Researcher: The target is an antirestriction protein from Xenorhabdus bovienii, possibly a single domain of it: MTITATEVSYQTISVKCYEGELMKFFPKMFHEYYLKGESFFYQWMRGYCDNYDGGLWSFQQLSNGGYFAEAPPISGDLYHLRSPNGYEANLSPHWTGLTISLITLSFLSCDAYSDDDATTVLSNHLATQHLLLDEYLQQQGKDIYLPIRRLLD

The starting design is a 67-residue minibinder: MLSEEEKKRKRRELMQKIIKKLREAGDIIKELKKNPDDEEKRKKLRKELKEVMEEIKELVKELFALN

Co-folded model of the target and the binder:
């Protein structure tokens, strides 16, 4: 399906290193859930990658307002991920970090959901962050999008 | 539970259960958003969501205990 350039504004989502205070990154990504979010972030990474051994994550921000963390560099440049449903893929630290960020946001969004105004605002923020990362992922093409979706399936 | 291999296997099992339950929770939330004015349906869905999230919280406690 091809959409003409005169009818649709093409908006490429760019990524850059987060330039703010490092201690503010997870609060920007997860708001009130920042401590819980960081804890689950590492638990999901440990679960998907058997040889994850810690390291410094690099914080990223998207031009559409999304935040995610890129996994630490690894010898050979690829993490081997195995989803709980058995699908396996090799991903760069960048795509590994995006994958872990997506599952963490999905979990936190569900955990924060309530009809109460305060928790609705938090749940909506987390769901919006998930959407912004998913929009970035969808622009990367099938060769990147499909393996990540299968890992999360 | 003492060996690293047994911890890895249990962790993966718990994650699989949590991910399946998260899909259930997500589906319930989608239905809640589709039905803003049907209070009887929303009451049933909120009860279901609460039960699913309590199950997830128990599984997460088990996952954290492996570390």
């Amino acid at each position: 399906m091809t959409i003409t350039a005169t009818e649709v504004s093409y908006q490429t989502i760019s990524v850059k290193c987060y330039e703010g205070e490092l201690m503010k990154f997870f609060p920007k990504m997860f708001h009130e859930y920042y401590l819980k979010g960081e804890s689950f972030f590492y638990q999901w990474m440990r679960g998907y990658c058997d040889n994850y051994d810690g390291g410094l994550w690099s914080f990223q921000q998207l031009s559409n307002g999304g935040y995610f963390a890129e996994a630490p560099p690894i010898s050979g440049d690829l993490y081997h991920l195995r989803s709980p449903n058995g699908y396996e893929a090799n991903l760069s630290p960048h795509w590994t970090g995006l994958t872990i960020s997506l599952i963490t946001l999905s979990f936190l969004s569900c955990d924060a959901y309530s009809d109460d105004d305060a928790t609705t605002v938090l749940s909506n923020h987390l769901a919006t962050q998930h959407l912004l990362l998913d929009e970035y992922l969808q622009q990367q093409g099938k060769d990147i999008y499909l393996p990540i979706r299968r890992l999360l399936d | 539970m003492l060996s690293e291999e047994e911890k890895k296997r249990k962790r993966r099992e718990l994650m699989q259960k949590i991910i399946k339950k998260l899909r259930e929770a997500g589906d319930i939330i989608k239905e809640l958003k589709k039905n803003p004015d049907d209070e009887e349906k929303r009451k049933k869905l909120r009860k279901e969501l609460k039960e699913v999230m309590e199950e997830i919280k128990e599984l997460v406690k088990e996952l954290f205990a492996l570390n």

Where does it sit?

Modeller: Its two helices cover a largely hydrophobic patch formed by the target's Phe40, Trp44, Pro84, Phe107, Cys110 and Tyr113, with charged residues around the rim. All structures and binding effects here are computed rather than measured, and may be mistaken.

Researcher: Every swap is in the binder, made on the current lead, its best version so far. The first changes isoleucine 19, which rests on the target's Pro84, to methionine. Is that expected to enhance or reduce affinity?

Modeller: It is expected to enhance it greatly, and becomes the current lead. Met19 keeps Pro84 and also reaches the target's Trp44, Leu152 and Asp153. Its longer, flexible chain probably fills space that branched isoleucine cannot.

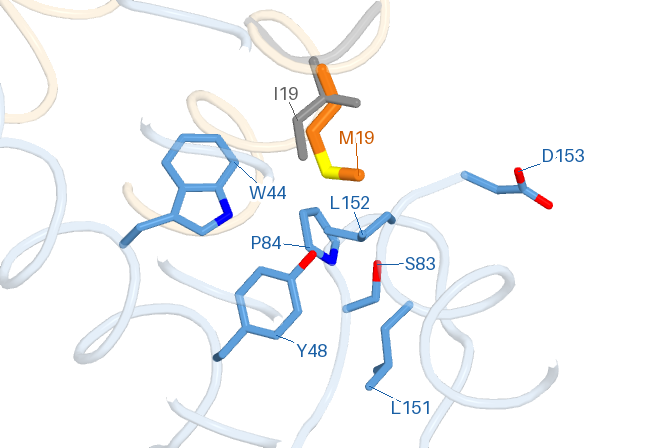
Isoleucine 19 to methionine near Trp44, Pro84 and Leu152, with the old side chain gray, the new one orange and target residues blue. Only one of the repeated predictions is pictured each time, with dashes for its possible hydrogen bonds; the discussion ignores those that don't recur across predictions.

Researcher: Next come glutamine 16 to leucine, isoleucine 18 to threonine and leucine 22 to valine. The originals touch the target's Pro84, Trp44, and Phe107 with Cys110, respectively. How does this variant rank?

Modeller: Below the current lead in predicted binding. Leu16 adds the target's Asn85 and Val22 retains its partners, but Thr18 trades Trp44 for Phe107. Smaller side chains may cover the hydrophobic patch less well, though no swap is isolated.

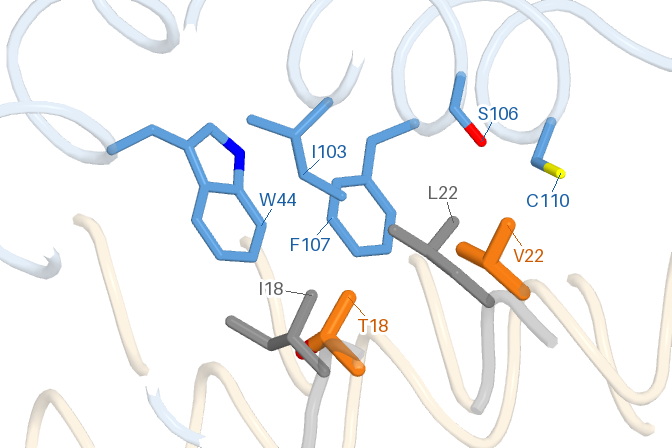
Leucine 22 to valine and isoleucine 18 to threonine, with the target's Trp44, Phe107 and Cys110.

Researcher: Would you expect glutamine 16 to glutamate, beside the target's Pro84, to loosen the hold?

Modeller: Yes, the modelled hold loosens. Glu16 still meets Pro84, so that contact doesn't explain it. A negative charge without a partner may be costly there.

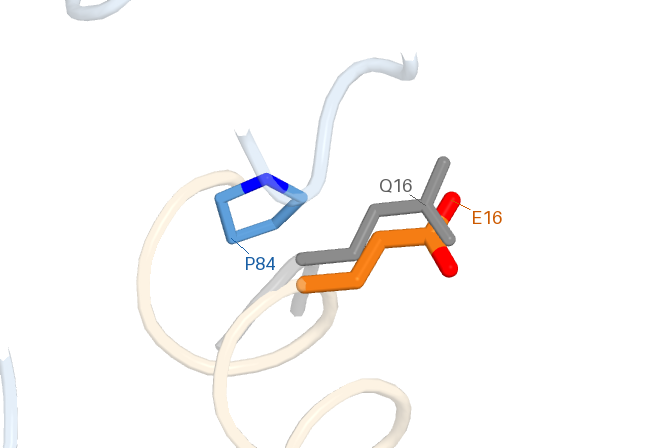
Glutamine 16 to glutamate beside the target's Pro84.

Researcher: Arg23 hydrogen-bonds to the backbone of the target's Asp153. Would you keep or drop arginine 23 to lysine?

Modeller: Keep it; predicted binding improves, making this the current lead. Lys23 preserves the positive charge but has no lasting target contact in this model, so the contacts leave the gain unexplained.

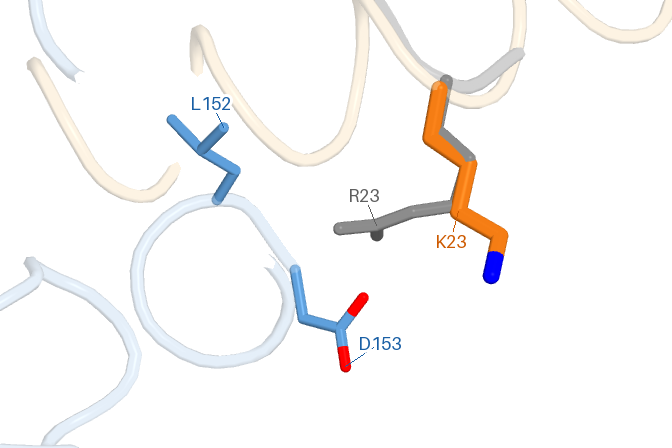
Arginine 23 to lysine near the target's Leu152 and Asp153.

Researcher: Now glutamine 16 to alanine, arginine 46 to lysine and lysine 57 to methionine. Gln16 touches the target's Pro84, the binder's Arg46 has no stable partner, and Lys57 pairs with the target's Asp111. Up, down or flat?

Modeller: About flat in the prediction, so the current lead stays. Ala16 only grazes Pro84, Lys46 forms a salt bridge with the target's Asp115, and Met57 exchanges its predecessor's salt bridge for contact with Phe107. These changes may offset each other, or each matter little.

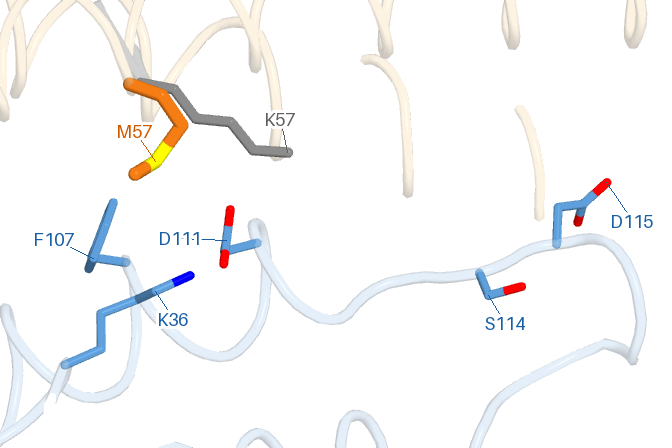
Lysine 57 to methionine near the target's Phe107 and Asp111.

Researcher: Met15 lies against the target's Trp44, Gly47, Tyr48 and Pro84. What is the impact of methionine 15 to phenylalanine?

Modeller: Computed binding strength falls sharply, and the swap is dropped. Phe15 has the same partners, but the binder's Leu63 loses Trp44, Met19 shifts from Leu152 to Ile103, and Arg11 leaves Gly47. In these surroundings, the rigid ring seems to displace its neighbours.

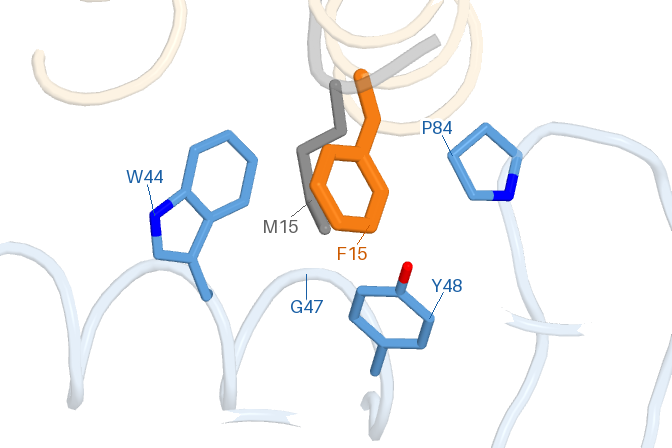
Methionine 15 to phenylalanine among the target's Trp44, Gly47, Tyr48 and Pro84.

Researcher: Suppose methionine 15 to phenylalanine comes with glutamine 16 to alanine and arginine 46 to lysine, from the same starting contacts. Enhancing or reducing?

Modeller: Expected to be strongly reducing. Ala16 touches the target's Pro84 and Lys46 pairs with Asp115, while Phe15 keeps methionine's partners and Met19 loses Trp44. The ring is the likely cause, since it does similar harm alone.

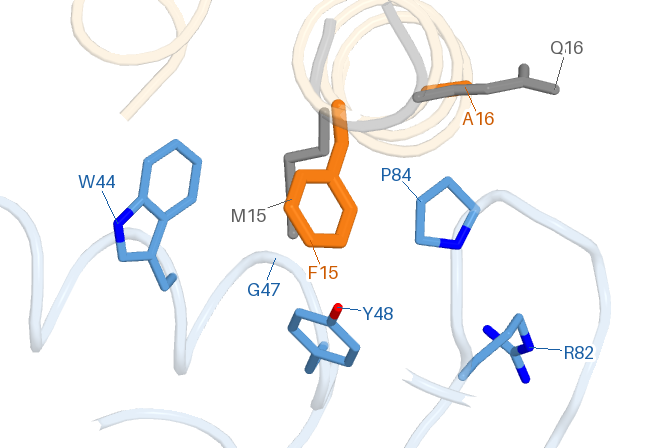
Methionine 15 to phenylalanine and glutamine 16 to alanine, with the target's Trp44, Tyr48 and Pro84.

Researcher: Gly26 just brushes the target's Cys110. Where does glycine 26 to glutamine rank?

Modeller: The prediction puts it below the current lead. Gln26 hydrogen-bonds to the target's Ser106, but the binder's Lys57, Leu63 and Phe64 lose contacts. Added bulk may tilt the binder, costing more than the bond returns.

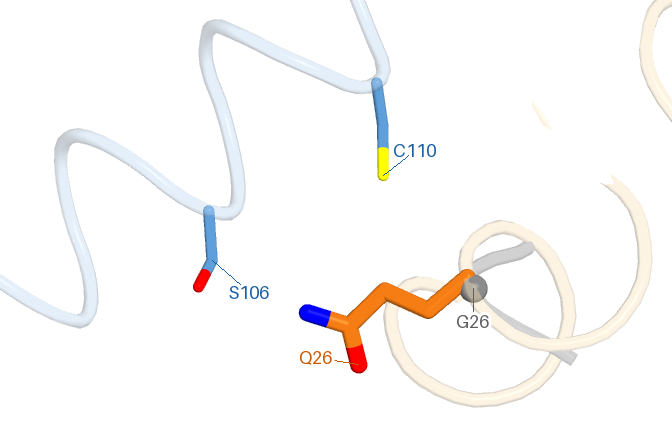
Glycine 26 to glutamine near the target's Ser106 and Cys110.

Researcher: Take isoleucine 29 to leucine, lysine 57 to threonine and leucine 63 to arginine. Ile29 contacts the target's Cys110 and Tyr113, Lys57 pairs with Asp111, and Leu63 meets Trp44. Does the hold loosen?

Modeller: Yes, it is predicted to loosen greatly. The binder has no reliable placement, so new contacts cannot be read. A charge beside Trp44 could be unwelcome, but any of the swaps might be responsible.

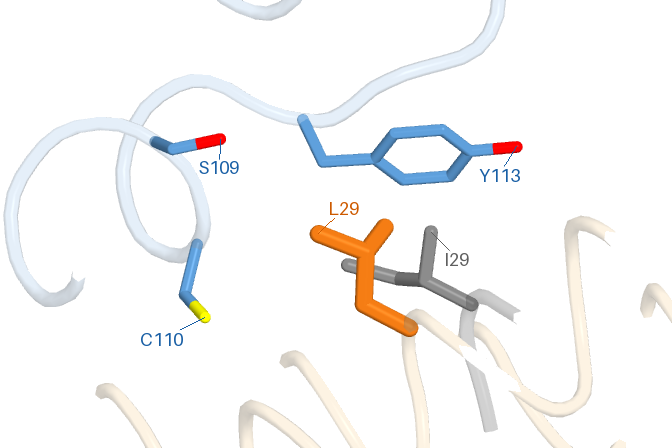
Isoleucine 29 to leucine near the target's Cys110 and Tyr113.

Researcher: Now lysine 57 to methionine, valine 60 to phenylalanine and asparagine 67 to aspartate. Lys57 pairs with the target's Asp111, Val60 touches Phe107, and Asn67 hydrogen-bonds to the target's Gln43 and Arg46. Keep or drop?

Modeller: Keep it; modelled binding improves, and all three enter the current lead. Met57 covers the target's Phe40 and Phe107, Phe60 meets those and Trp44, and Asp67 forms a salt bridge with the target's Arg46. Fuller packing on the aromatic rings and the charge pairing are both plausible contributors.

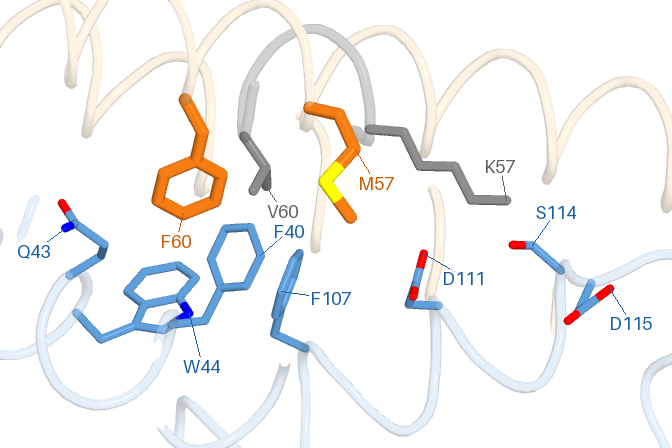
Valine 60 to phenylalanine and lysine 57 to methionine, with the target's Phe40, Trp44 and Phe107.

Researcher: Gln16 now touches the target's Pro84 and hydrogen-bonds to its backbone. Up, down or flat after glutamine 16 to alanine by itself?

Modeller: Roughly flat as computed, so Gln16 stays. Alanine gives up the bond and scarcely reaches Pro84, suggesting that this contact adds little.

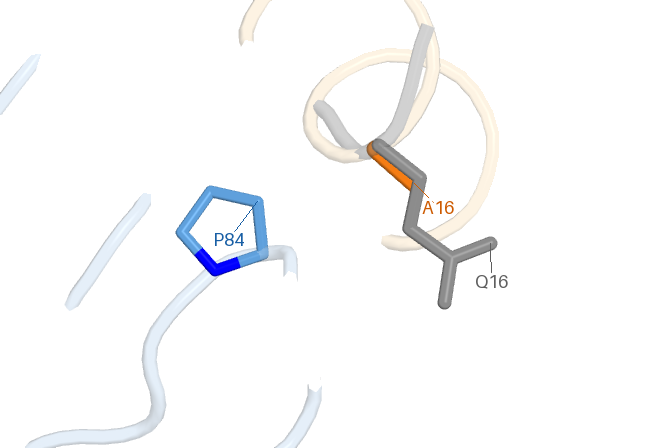
Glutamine 16 to alanine beside the target's Pro84.

Researcher: Consider methionine 15 to phenylalanine, lysine 33 to glutamine and leucine 49 to phenylalanine. Met15 meets the target's Trp44, Gly47 and Pro84, Lys33 grazes Tyr113, and Leu49 lies on Tyr113 and Ser114. What is the impact?

Modeller: Predicted binding strength decreases, so none is kept. Phe15 adds the target's Gln43, Gln33 has no firm contact, and Phe49 trades Ser114 for Cys110. The binder's Lys50 also loses its salt bridge to Asp116. Either ring might be crowding the interface.

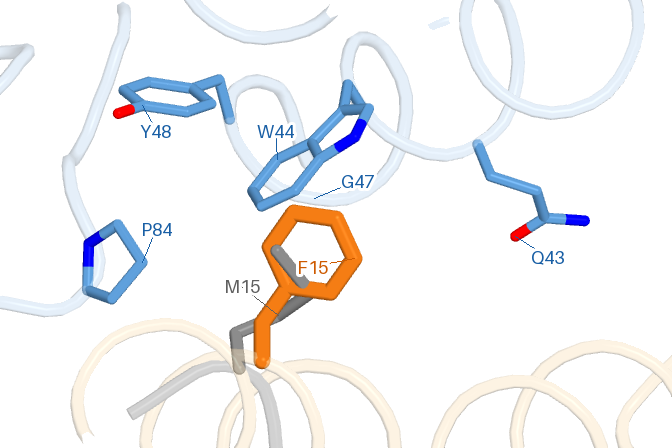
Methionine 15 to phenylalanine among the target's Gln43, Trp44, Gly47 and Pro84.

Researcher: Lys20 has no regular contact with the target. Is lysine 20 to valine enhancing or reducing?

Modeller: Expected to be neither, and the current lead stands. Val20 finds no partner either, so the position appears to lie outside the interface.

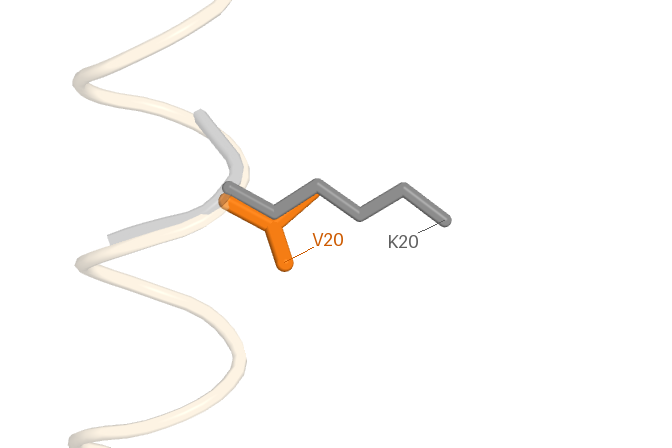
Lysine 20 to valine, with no target residue close enough to draw.

Researcher: This step combines methionine 15 to phenylalanine, arginine 46 to lysine and leucine 49 to phenylalanine. Met15 and Leu49 sit as before, and the binder's Arg46 hydrogen-bonds to the backbone of the target's Tyr113. How does it rank?

Modeller: Below the current lead for modelled binding. Phe15 keeps methionine's partners and Lys46 pairs with the target's Asp115, but Phe49 loses Ser114, and the binder's Lys50 and Met53 shed contacts. Phe49 may disturb that helix, though it is never separated from Phe15.

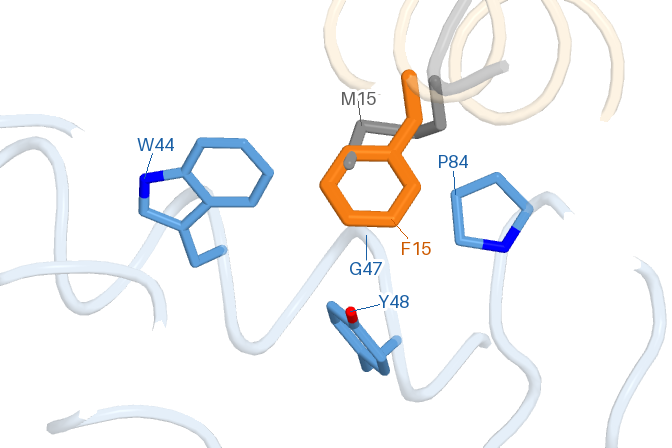
Methionine 15 to phenylalanine with the target's Trp44, Gly47, Tyr48 and Pro84.

Researcher: Would arginine 46 to lysine alone, at that backbone bond to the target's Tyr113, loosen the hold?

Modeller: No, the predicted hold is about unchanged, and arginine stays. Lys46 only skims Tyr113, so the bond seems dispensable.

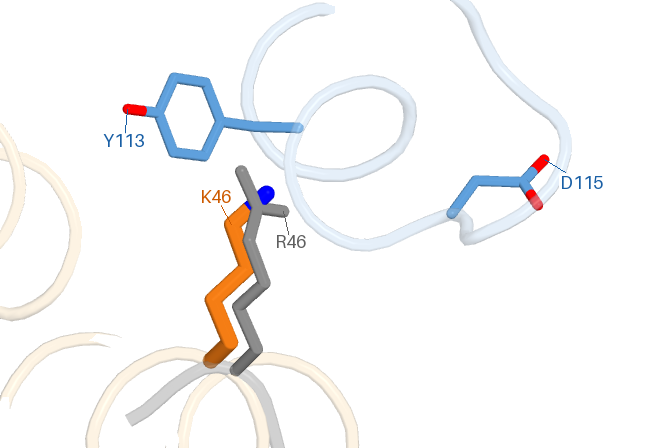
The binder's arginine 46 to lysine near the target's Tyr113 and Asp115.

Researcher: Next are methionine 15 to phenylalanine, lysine 34 to alanine and leucine 63 to valine. Met15 meets the target's Trp44, Gly47 and Pro84, while Lys34 and Leu63 now lack stable partners. Keep or drop?

Modeller: Keep it; computed binding improves, giving a new current lead. Phe15 adds the target's Gln43, Val63 grazes it and Asp67 hydrogen-bonds to it, while Ala34 stays clear. The smaller Val63 may make room for the ring that fares poorly alongside Leu63, but the credit cannot be divided.

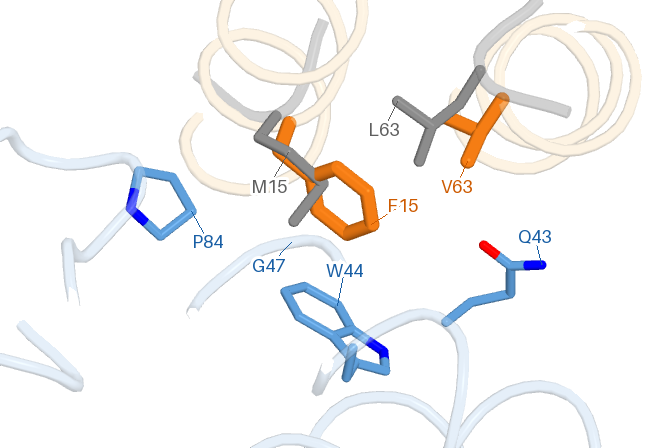
Methionine 15 to phenylalanine and leucine 63 to valine, with the target's Gln43, Trp44 and Pro84.

Researcher: Now arginine 11 to glutamate, lysine 23 to tyrosine and arginine 46 to leucine. Arg11 lies against the target's Arg46, Lys23 now bonds to the backbone of Leu152 and Asp153, and the binder's Arg46 bonds to Tyr113. Up, down or flat?

Modeller: Far down in the prediction, so all are dropped. Glu11 hardly reaches the target's Arg46 despite the opposite charge, Tyr23 keeps the backbone bonds, and Leu46 rests on Tyr113. Each swap removes a positive charge, which may hurt against an aspartate-rich rim.

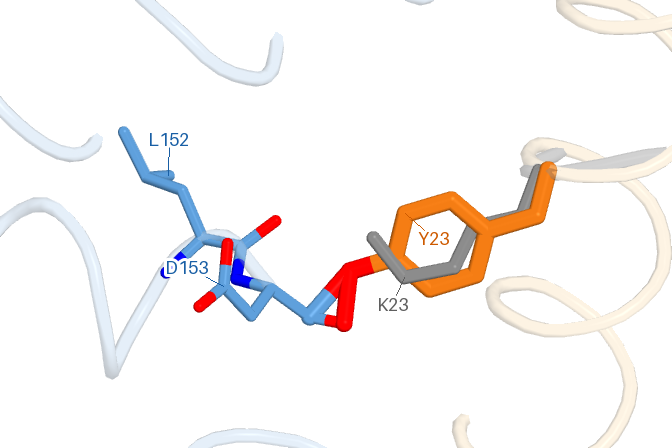
Lysine 23 to tyrosine beside the target's Leu152 and Asp153.

Researcher: Take phenylalanine 15 to alanine, lysine 33 to glutamine and aspartate 37 to asparagine. Phe15 covers the target's Gln43, Trp44, Gly47 and Pro84, Lys33 touches Tyr113, and Asp37 has no partner. What is the impact?

Modeller: Predicted binding strength drops steeply, and the current lead remains. Ala15 only brushes Pro84, Gln33 scarcely meets Tyr113, and Asn37 stays clear. The gap left at position 15 is the likeliest cause, though it isn't isolated.

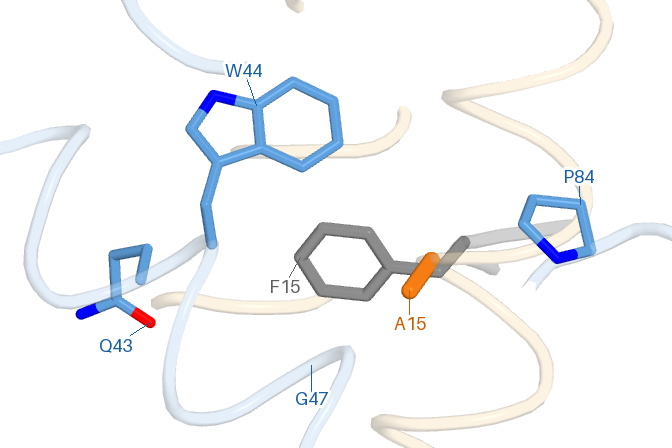
Phenylalanine 15 to alanine with the target's Gln43, Trp44, Gly47 and Pro84.

Researcher: Which design comes out best?

Modeller: The one carrying Phe15, Met19, Lys23, Ala34, Met57, Phe60, Val63 and Asp67. Its interface is modelled with confidence, and it is predicted to bind far better than the start: MLSEEEKKRKRRELFQKIMKKLKEAGDIIKELKANPDDEEKRKKLRKELKEVMEEIMELFKEVFALD

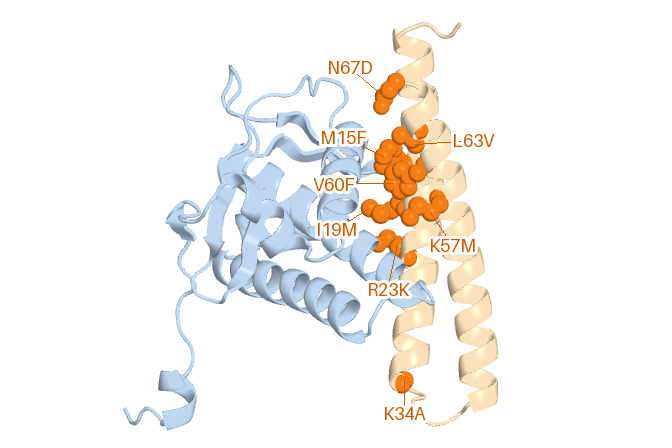
The whole final complex, with the target pale blue, the binder pale orange and side chains that differ from the start as orange spheres.

Researcher: So what does this target want from a binder?

Modeller: The predictions favor broad hydrophobic coverage. The binder's Phe15, Ile18 and Met19 cover the region around the target's Trp44 and Pro84, with flexible methionine clearly preferred to isoleucine at 19. Position 15 seems to need bulk, but phenylalanine is favored only in the design that also has Val63 and Ala34. Leu22, Met53, Met57, Phe60 and Phe64 surround the target's Phe40, Phe107 and Cys110, while Ile29, Leu32 and Leu49 meet Tyr113.

At the rim, the favored design has lysine at 23, positive residues facing the target's aspartates, and Asp67 opposite the target's Arg46. Alanine at 16, valine at 20 and lysine at 46 make little difference. The predictions argue against glutamate at 16 and glutamine at 26, and, less certainly because the swaps come in groups, against shrinking 15, 18 or 22, a ring at 49, arginine at 63, or removing several positive charges together.